# Fifteen Mutants of a Nanobody Against an SRPBCC-Domain Protein

The target is the ligand-binding SRPBCC domain-containing protein from Bdellovibrionota.

Target sequence: MKKLYLSTNVKNNYKIVYAGFDLKLFKALKPPLMDLEVTRFDGCHKGDEVHLKVGLLGLGQDWISHITSHHEDEHECFFIDEGFKIPFPLKSWQHRHIVQKISAHETKIIDDISYSCFGGKVIELLMYPALLAQFLVRAPVYRRFFDSEK

Starting nanobody sequence: QVQLQESGGGLVQAGGSLRLSCAASGRTFSNYAIGWFRKAPGKEREFVAAIRWSSGYTYYADSVKGRFAFSRDNAKNTVYLQMNSLKPEDTAVYYCVASELGPGRKIYEEFVDYWGQGTQVTVSS

Folding the sequences together gives this model.
């Protein structure tokens, strides 16, 4: 199992940022190297499902995630999606979407990902740079969506 | 064109009831929450209640919890807000709203995609 952990600070209240994790944001976060079609989006509450077709050059594979947990308190909010049906060579996928309060007007967004692959640690290590690159591009999108004017 | 049309507002005495309706048209709302905001004179616009279209999950502001209740008619693309035990402080213009689903329990004004024109509710003492 391999972990990918990225954080981005944005200038807004954490409850507002958390509420903004909607389909508009999800589509804007699309990995730049993939075609992606959203075929079902229930939301981000426990029991919700997200269904995607993902692929290159029109050859789509299914990606079905289930939201397994969600939480809000005075310090942070999060939801967790887990791969139910995911493209080869991925074997397991968990993405914790964490929105932490830094101050009344500053928030840390955390993408905390755990994955495993068929082919074990060798394949997992080979995938890590590609996944990292695709998640690094989220930071400007988060700032564009959430930084308050001024 | 997306339209949210409110109806059912009016004048009622304190302790009375009204049922607001919001008819939604112009697109599929399966991935939306439909809800209500209200604007009272001298107050900021505030969240009242929301229902997630597909699941039927509801969330209410603390000030209305236990007095207001959602229902929906999927065949008519209409949601209803039953308002019971009305108080003078419930007097406001009520706006139907629609927002794409997200993880938050309430709808934040910043993420409202569509607004209705508003319907007046007046509760006399």
């Amino acid at each position: 199992m391999k972990k990918l952990y990225l954080s981005t600070n944005v200038k807004n209240n954490y409850k507002i940022v958390y509420a903004g994790f909607d389909l508009k944001l999800f589509k804007a976060l699309k990995p730049p190297l993939m075609d992606l079609e959203v075929t079902r989006f229930d939301g981000c509450h426990k029991g919700d499902e997200v269904h995607l077709k993902v692929g290159l050059l029109g050859l789509g594979q299914d990606w079905i995630s289930h939201i397994t947990s969600h939480h809000e308190d005075e310090h942070e909010c999060f939801f967790i999606d887990e791969g139910f049906k995911i493209p080869f060579p991925l074997k397991s996928w968990q993405h914790r979407h964490i929105v932490q309060k830094i101050s009344a007007h500053e928030t840390k967004i955390i993408d905390d990902i755990s994955y495993s692959c068929f082919g074990g640690k060798v394949i997992e290590l080979l995938m890590y740079p590609a996944l990292l690159a695709q998640f690094l591009v989220r930071a400007p999108v988060y700032r564009r969506f959430f930084d308050s004017e001024k | 064109q997306v339209q949210l049309q409110e109806s059912g507002g009016g004048l009622v005495q304190a302790g009375g009831s009204l049922r607001l309706s919001c008819a939604a048209s112009g697109r599929t709302f399966s991935n939306y929450a439909i809800g209500w905001f209200r604007k009272a004179p001298g107050k900021e616009r505030e969240f009242v209640a929301a229902i997630r279209w597909s699941s039927g999950y509801t969330y209410y502001a603390d000030s209305v919890k236990g007095r207001f209740a959602f229902s929906r008619d999927n065949a008519k693309n209409t949601v209803y807000l039953q308002m019971n035990s009305l108080k003078p402080e419930d007097t406001a213009v009520y706006y139907c709203v629609a927002s794409e689903l997200g993880p938050g329990r309430k709808i934040y004004e910043e993420f409202v995609d569509y607004w209705g024109q508003g319907t007046q509710v007046t509760v006399s003492s």

Every structure and every outcome discussed here is computed, not measured in a laboratory, so all statements about binding are predictions.

## Y57T and P103F

Begin with two substitutions made together. In CDR2, the binder's Y57 lies against the target's H45. In CDR3, its P103 sits among the target's Y18, F21, C44 and F79, and its backbone hydrogen-bonds to H45. What happens if Y57 becomes the smaller threonine and P103 the larger phenylalanine?

The pair is computed to be strongly unfavorable, and the starting design stays the running best. The model finds no reliable placement for either new residue. Phenylalanine's bulk may be hard to fit at 103, but the two effects cannot be separated here.

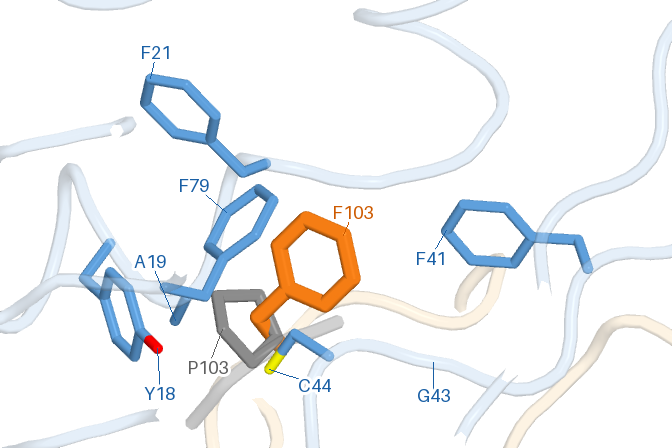
Close-up of P103F, with the old side chain in gray, the new one in orange and target residues including Y18, F21, C44 and F79 in blue. The close-ups each come from a single predicted structure, whose polar contacts are dashed; the text counts only contacts that most of the models share.

## R52S and L101S

The binder's R52, in CDR2, hydrogen-bonds to H45 and to the backbone of D42, and forms a salt bridge with D48, all on the target. L101, in CDR3, rests on the target's D42 and G43. Can serine, small and polar, stand in for both?

By the model, this mutant is far less likely to bind, and the running best is unchanged. Neither serine has a dependable predicted position. Serine is too short and uncharged to replace arginine's salt bridge, and it offers less greasy surface than leucine; either loss could contribute.

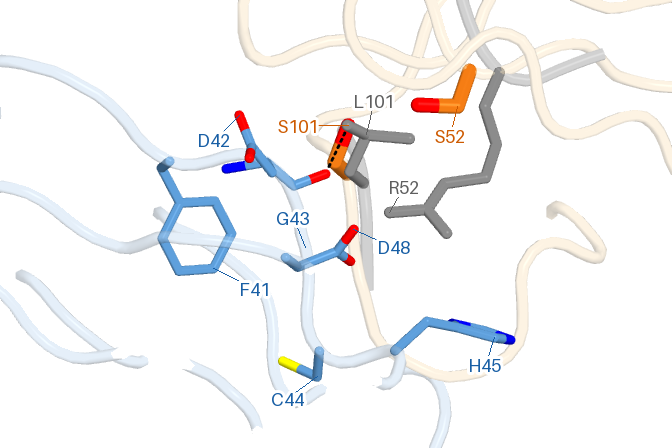
Close-up of R52S and L101S, with the target's D42, G43, H45 and D48 among the residues drawn.

## R52L and Y108W

Now R52 becomes leucine, while Y108 in CDR3, which lies on the target's helix at K15, I16 and A19, becomes tryptophan. Does trading charge for grease, and one aromatic ring for a larger one, help?

The combination is computed to be very unfavorable, so the running best stands. No contacts can be assigned with confidence. Leucine cannot form arginine's salt bridge, a plausible part of the cost, but the mutant does not tell us what tryptophan does alone.

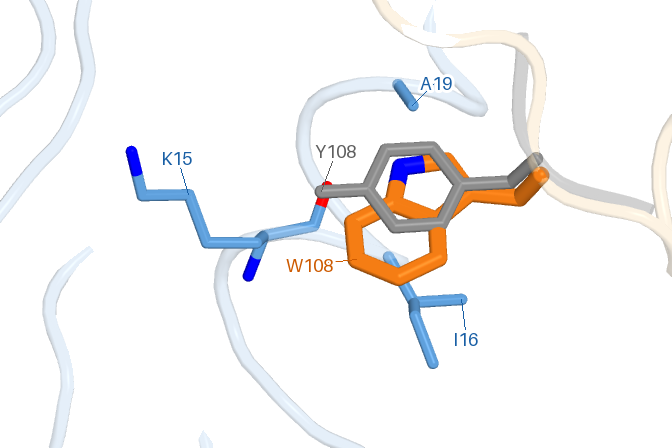
Close-up of Y108W, laid onto the earlier design's pose, with the target's K15, I16 and A19.

## P103F and G104P

Phenylalanine returns at 103, this time beside a proline at 104. The original G104 makes only slight contact with the target's Y18, A19, H45 and E72. How does this stretch of CDR3 take two bulkier, less flexible neighbors?

This mutant, too, is far less likely to bind, by the model, and is not carried forward. The predicted interface is not dependable at either position. Added bulk and lost flexibility are reasonable suspects, though neither substitution is isolated.

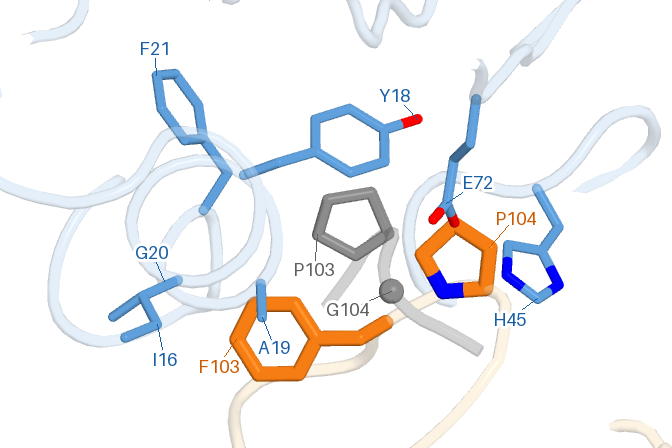
Close-up of P103F and G104P, laid onto the earlier design's pose, with target residues including Y18, A19, F21, H45 and E72.

## G102I

Here is a single substitution. The binder's G102, in CDR3, lightly touches the target's A19, F21, D22, C44 and H45. Would a greasy isoleucine make more of that spot?

It is computed to be highly unfavorable, and the running best remains. With nothing else changed, the loss belongs to this substitution. The likely reason is size: glycine has no side chain to accommodate, whereas isoleucine is bulky.

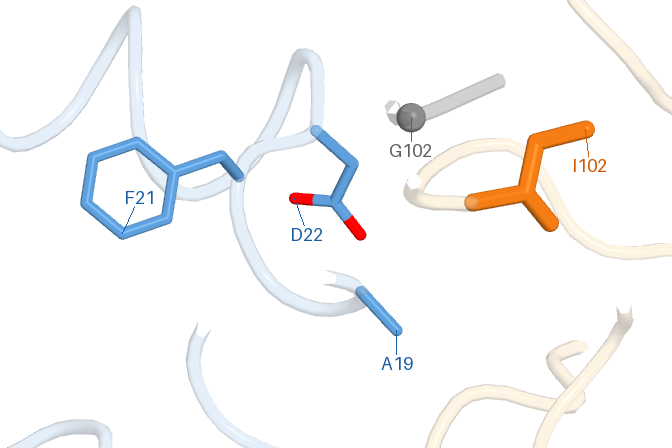
Close-up of G102I, laid onto the earlier design's pose, with the target's A19, F21 and D22.

## F111K

Another single change: F111, in CDR3, nestles against the target's I16, A19 and G20. What if its aromatic ring gives way to lysine's long, charged chain?

The model makes the mutant far less likely to bind, and phenylalanine stays. Lysine's placement is uncertain. A positive charge probably suits this largely nonpolar patch poorly.

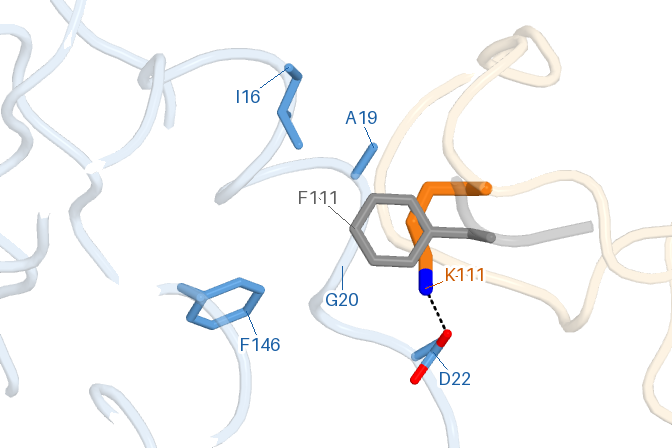
Close-up of F111K, with the target's I16, A19, G20, D22 and F146.

## R52K, L101Y and G104N

Three substitutions arrive together. Lysine keeps R52's positive charge, tyrosine puts a ring where L101 meets the target's D42 and G43, and asparagine gives G104 a polar side chain. Is keeping the charge at 52 enough?

Not in this company: the mutant is computed to be strongly unfavorable, and the running best holds. None of the three new residues is placed confidently, and the contacts do not reveal which is responsible.

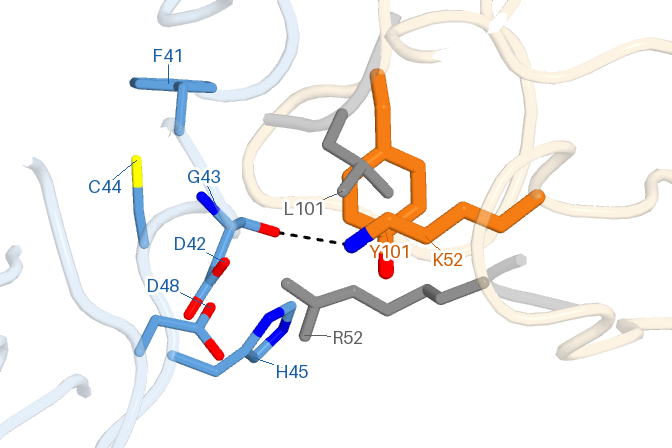
Close-up of R52K and L101Y, with the target's F41, D42, G43, C44, H45 and D48.

## P103G

Return to P103, with its contacts to the target's Y18, F21, C44 and F79 and its backbone bond to H45. What if its side chain is simply removed, leaving glycine?

The substitution is computed to be highly favorable, and P103G becomes the running best. G103 now forms backbone-to-backbone hydrogen bonds with the target's Y18 and F21, while the backbone of the binder's G104 bonds to H45. Small, flexible glycine may let the loop settle closer to the target, outweighing the lost side-chain contact.

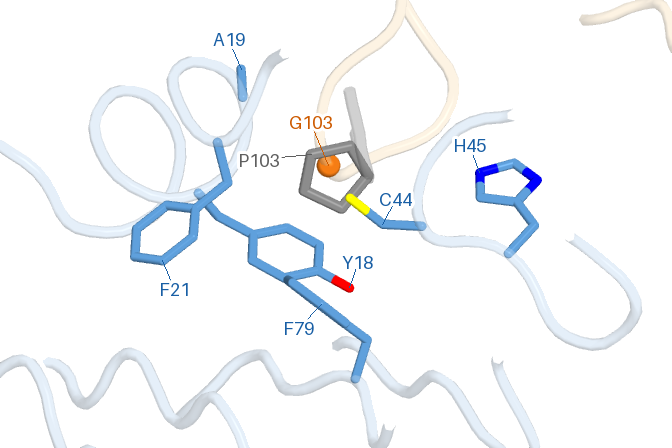
Close-up of P103G, with the target's Y18, A19, F21, C44, H45 and F79.

## E100H, G103I and F111D

On this new background, the side chain of E100 in CDR3 makes a salt bridge with the target's K24 and hydrogen bonds to the backbone of L23 and K24, although the like-charged D22 is close. E100 becomes histidine, G103 isoleucine and F111 aspartate. Can the interface absorb all three?

By the model, it is far less likely to bind, so none is kept. No new contact is trustworthy. Aspartate places a charge where F111 met a nonpolar patch, one plausible problem among three changes.

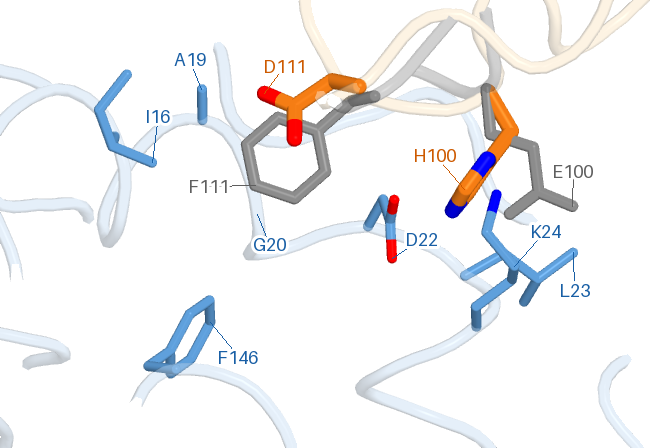
Close-up of E100H and F111D, laid onto the earlier design's pose, with target residues including I16, A19, D22, L23 and K24.

## E100L and G102I

E100 now becomes leucine, and isoleucine is tried again at 102, where glycine only grazes the target. Does removing the negative charge near the target's D22 pay off?

The pair is computed to be very unfavorable, and the running best stays put. Leucine cannot make a salt bridge with K24, but G102I was already harmful alone, so the blame cannot be assigned to E100L.

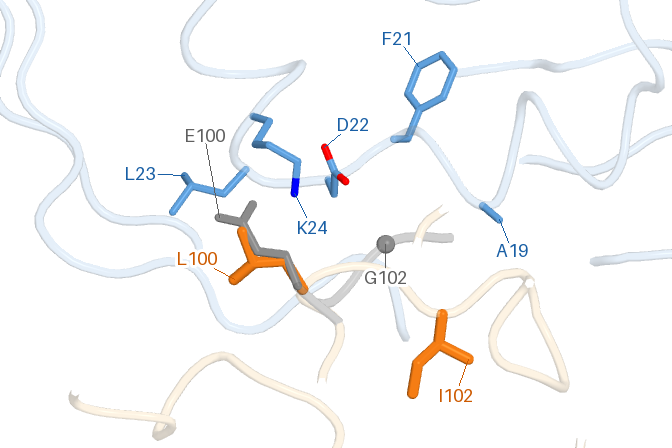
Close-up of E100L and G102I, laid onto the earlier design's pose, with the target's A19, F21, D22, L23 and K24.

## T28D and E110Q

T28, in CDR1, has no steady contact with the target; E110, in CDR3, just reaches I16. Do aspartate at 28 and glutamine at 110 matter at all?

Together they are computed to be favorable, a plain gain, and both join the running best. Yet D28 still has no steady contact, and Q110 adds only a light touch on the target's N12. The contacts do not explain the improvement.

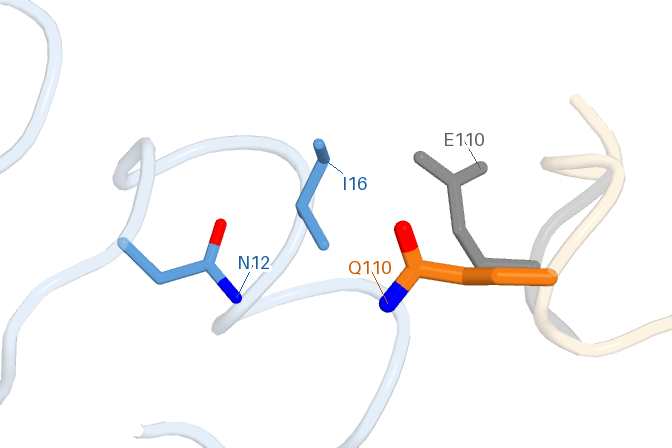
Close-up of E110Q, with the target's N12 and I16.

## N31Y, R52N and F111Y

N31, in CDR1, grazes the target's L23 and F41. It becomes tyrosine, R52 becomes asparagine, and F111 becomes tyrosine. What do two added tyrosines and a lost arginine amount to?

The model calls this mutant more likely to bind, again by a plain margin, and all three substitutions are carried forward. Y31 lies against the target's L23, R40 and F41 and hydrogen-bonds to the backbone of T39. N52 keeps only the bond to D42's backbone. Y111 retains its predecessor's contacts and adds a bond to I16's backbone. Tyrosine's mix of ring and polar group plausibly helps, but the gain belongs to the trio.

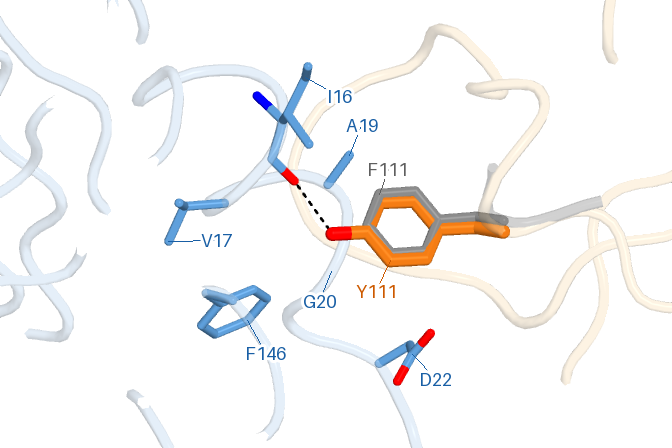
Close-up of F111Y, with the target's I16, V17, A19, G20, D22 and F146.

## G102F, G104S and Y108G

Phenylalanine replaces G102, serine replaces G104, whose backbone bonds to the target's H45, and glycine replaces Y108, which covers K15, I16 and A19. Can bulk move from one part of CDR3 to another?

The mutant is computed to be strongly unfavorable and is set aside. Its new residues lack reliable positions. Bulk at 102 and the missing ring at 108 could both hurt; their shares are unknown.

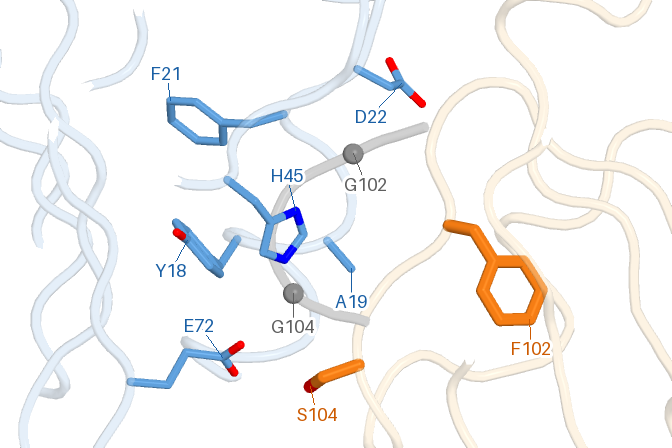
Close-up of G102F and G104S, laid onto the earlier design's pose, with the target's Y18, A19, F21, D22, H45 and E72.

## L101P and G103L

L101 now has light contacts with the target's F21, D22, L23, F41, D42 and G43, while G103 holds its backbone bonds to Y18 and F21. How do proline and leucine fare there?

By the model, far less likely to bind, and the running best is kept. Neither replacement is placed with confidence. Leucine's size may disturb the close backbone pairing at 103, though L101P could also contribute.

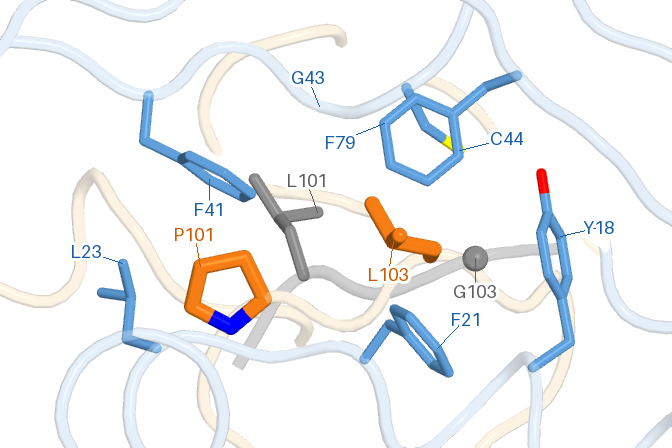
Close-up of L101P and G103L, with target residues including Y18, F21, F41, G43 and C44.

## Y111W

Y111 touches the target's I16, A19 and G20 and bonds to I16's backbone. Is tryptophan's larger ring an advantage?

The change is computed to be essentially neutral, so Y111 stays. W111 keeps those contacts and adds F146; the binder's Q110 gains a hydrogen bond to N12, but Y31 loses its bond to T39's backbone. Gains and losses may roughly cancel.

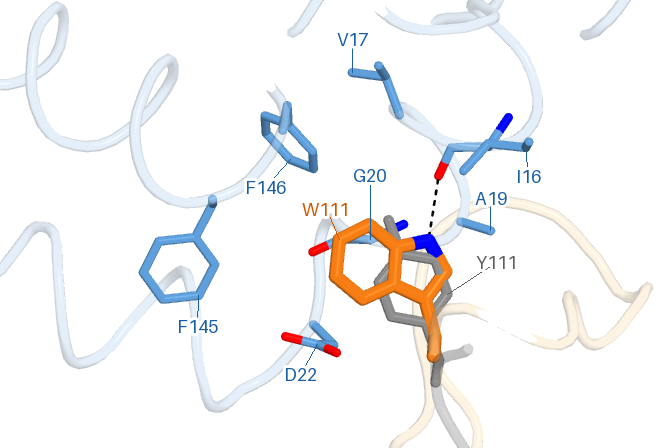
Close-up of Y111W, with the target's I16, V17, A19, G20, D22, F145 and F146.

The overall best is therefore the mutant carrying T28D, N31Y, R52N, P103G, E110Q and F111Y, predicted to be far better than the starting design.

Final sequence: QVQLQESGGGLVQAGGSLRLSCAASGRDFSYYAIGWFRKAPGKEREFVAAINWSSGYTYYADSVKGRFAFSRDNAKNTVYLQMNSLKPEDTAVYYCVASELGGGRKIYEQYVDYWGQGTQVTVSS

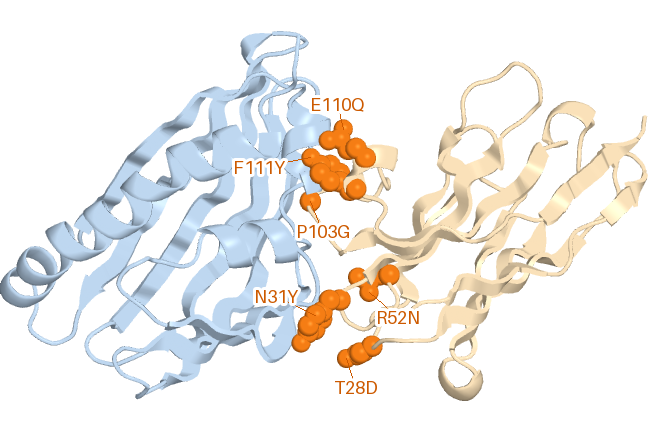
The whole final complex, with the target in pale blue, the binder in pale orange and the side chains that differ from the start as orange spheres.

## What this target wants from a binder

The predictions favor a CDR3 that comes in close. Glycine at 103 has the clearest support, since P103G wins alone, and every mutant with a bulky side chain there loses, though always in company. Glycine at 102 is also favored: isoleucine fails by itself. Keeping G104 is prudent, but its replacements were never tested singly.

At 111, the predictions favor an aromatic side chain against the target's I16, A19 and G20. Tyrosine and tryptophan are about equal; lysine fails alone, and aspartate fails in a group. Y108 on the same helix, E100 facing K24, and L101 near D42 and G43 are best kept, with the caution that their substitutions always came with others.

In CDR1, tyrosine at 31 suits the target's L23, R40 and F41, and in CDR2, asparagine at 52 can hold D42's backbone; both carry the doubt of a shared gain. Above all, the predictions advise against bulk at 102 and 103 and against charge at 111.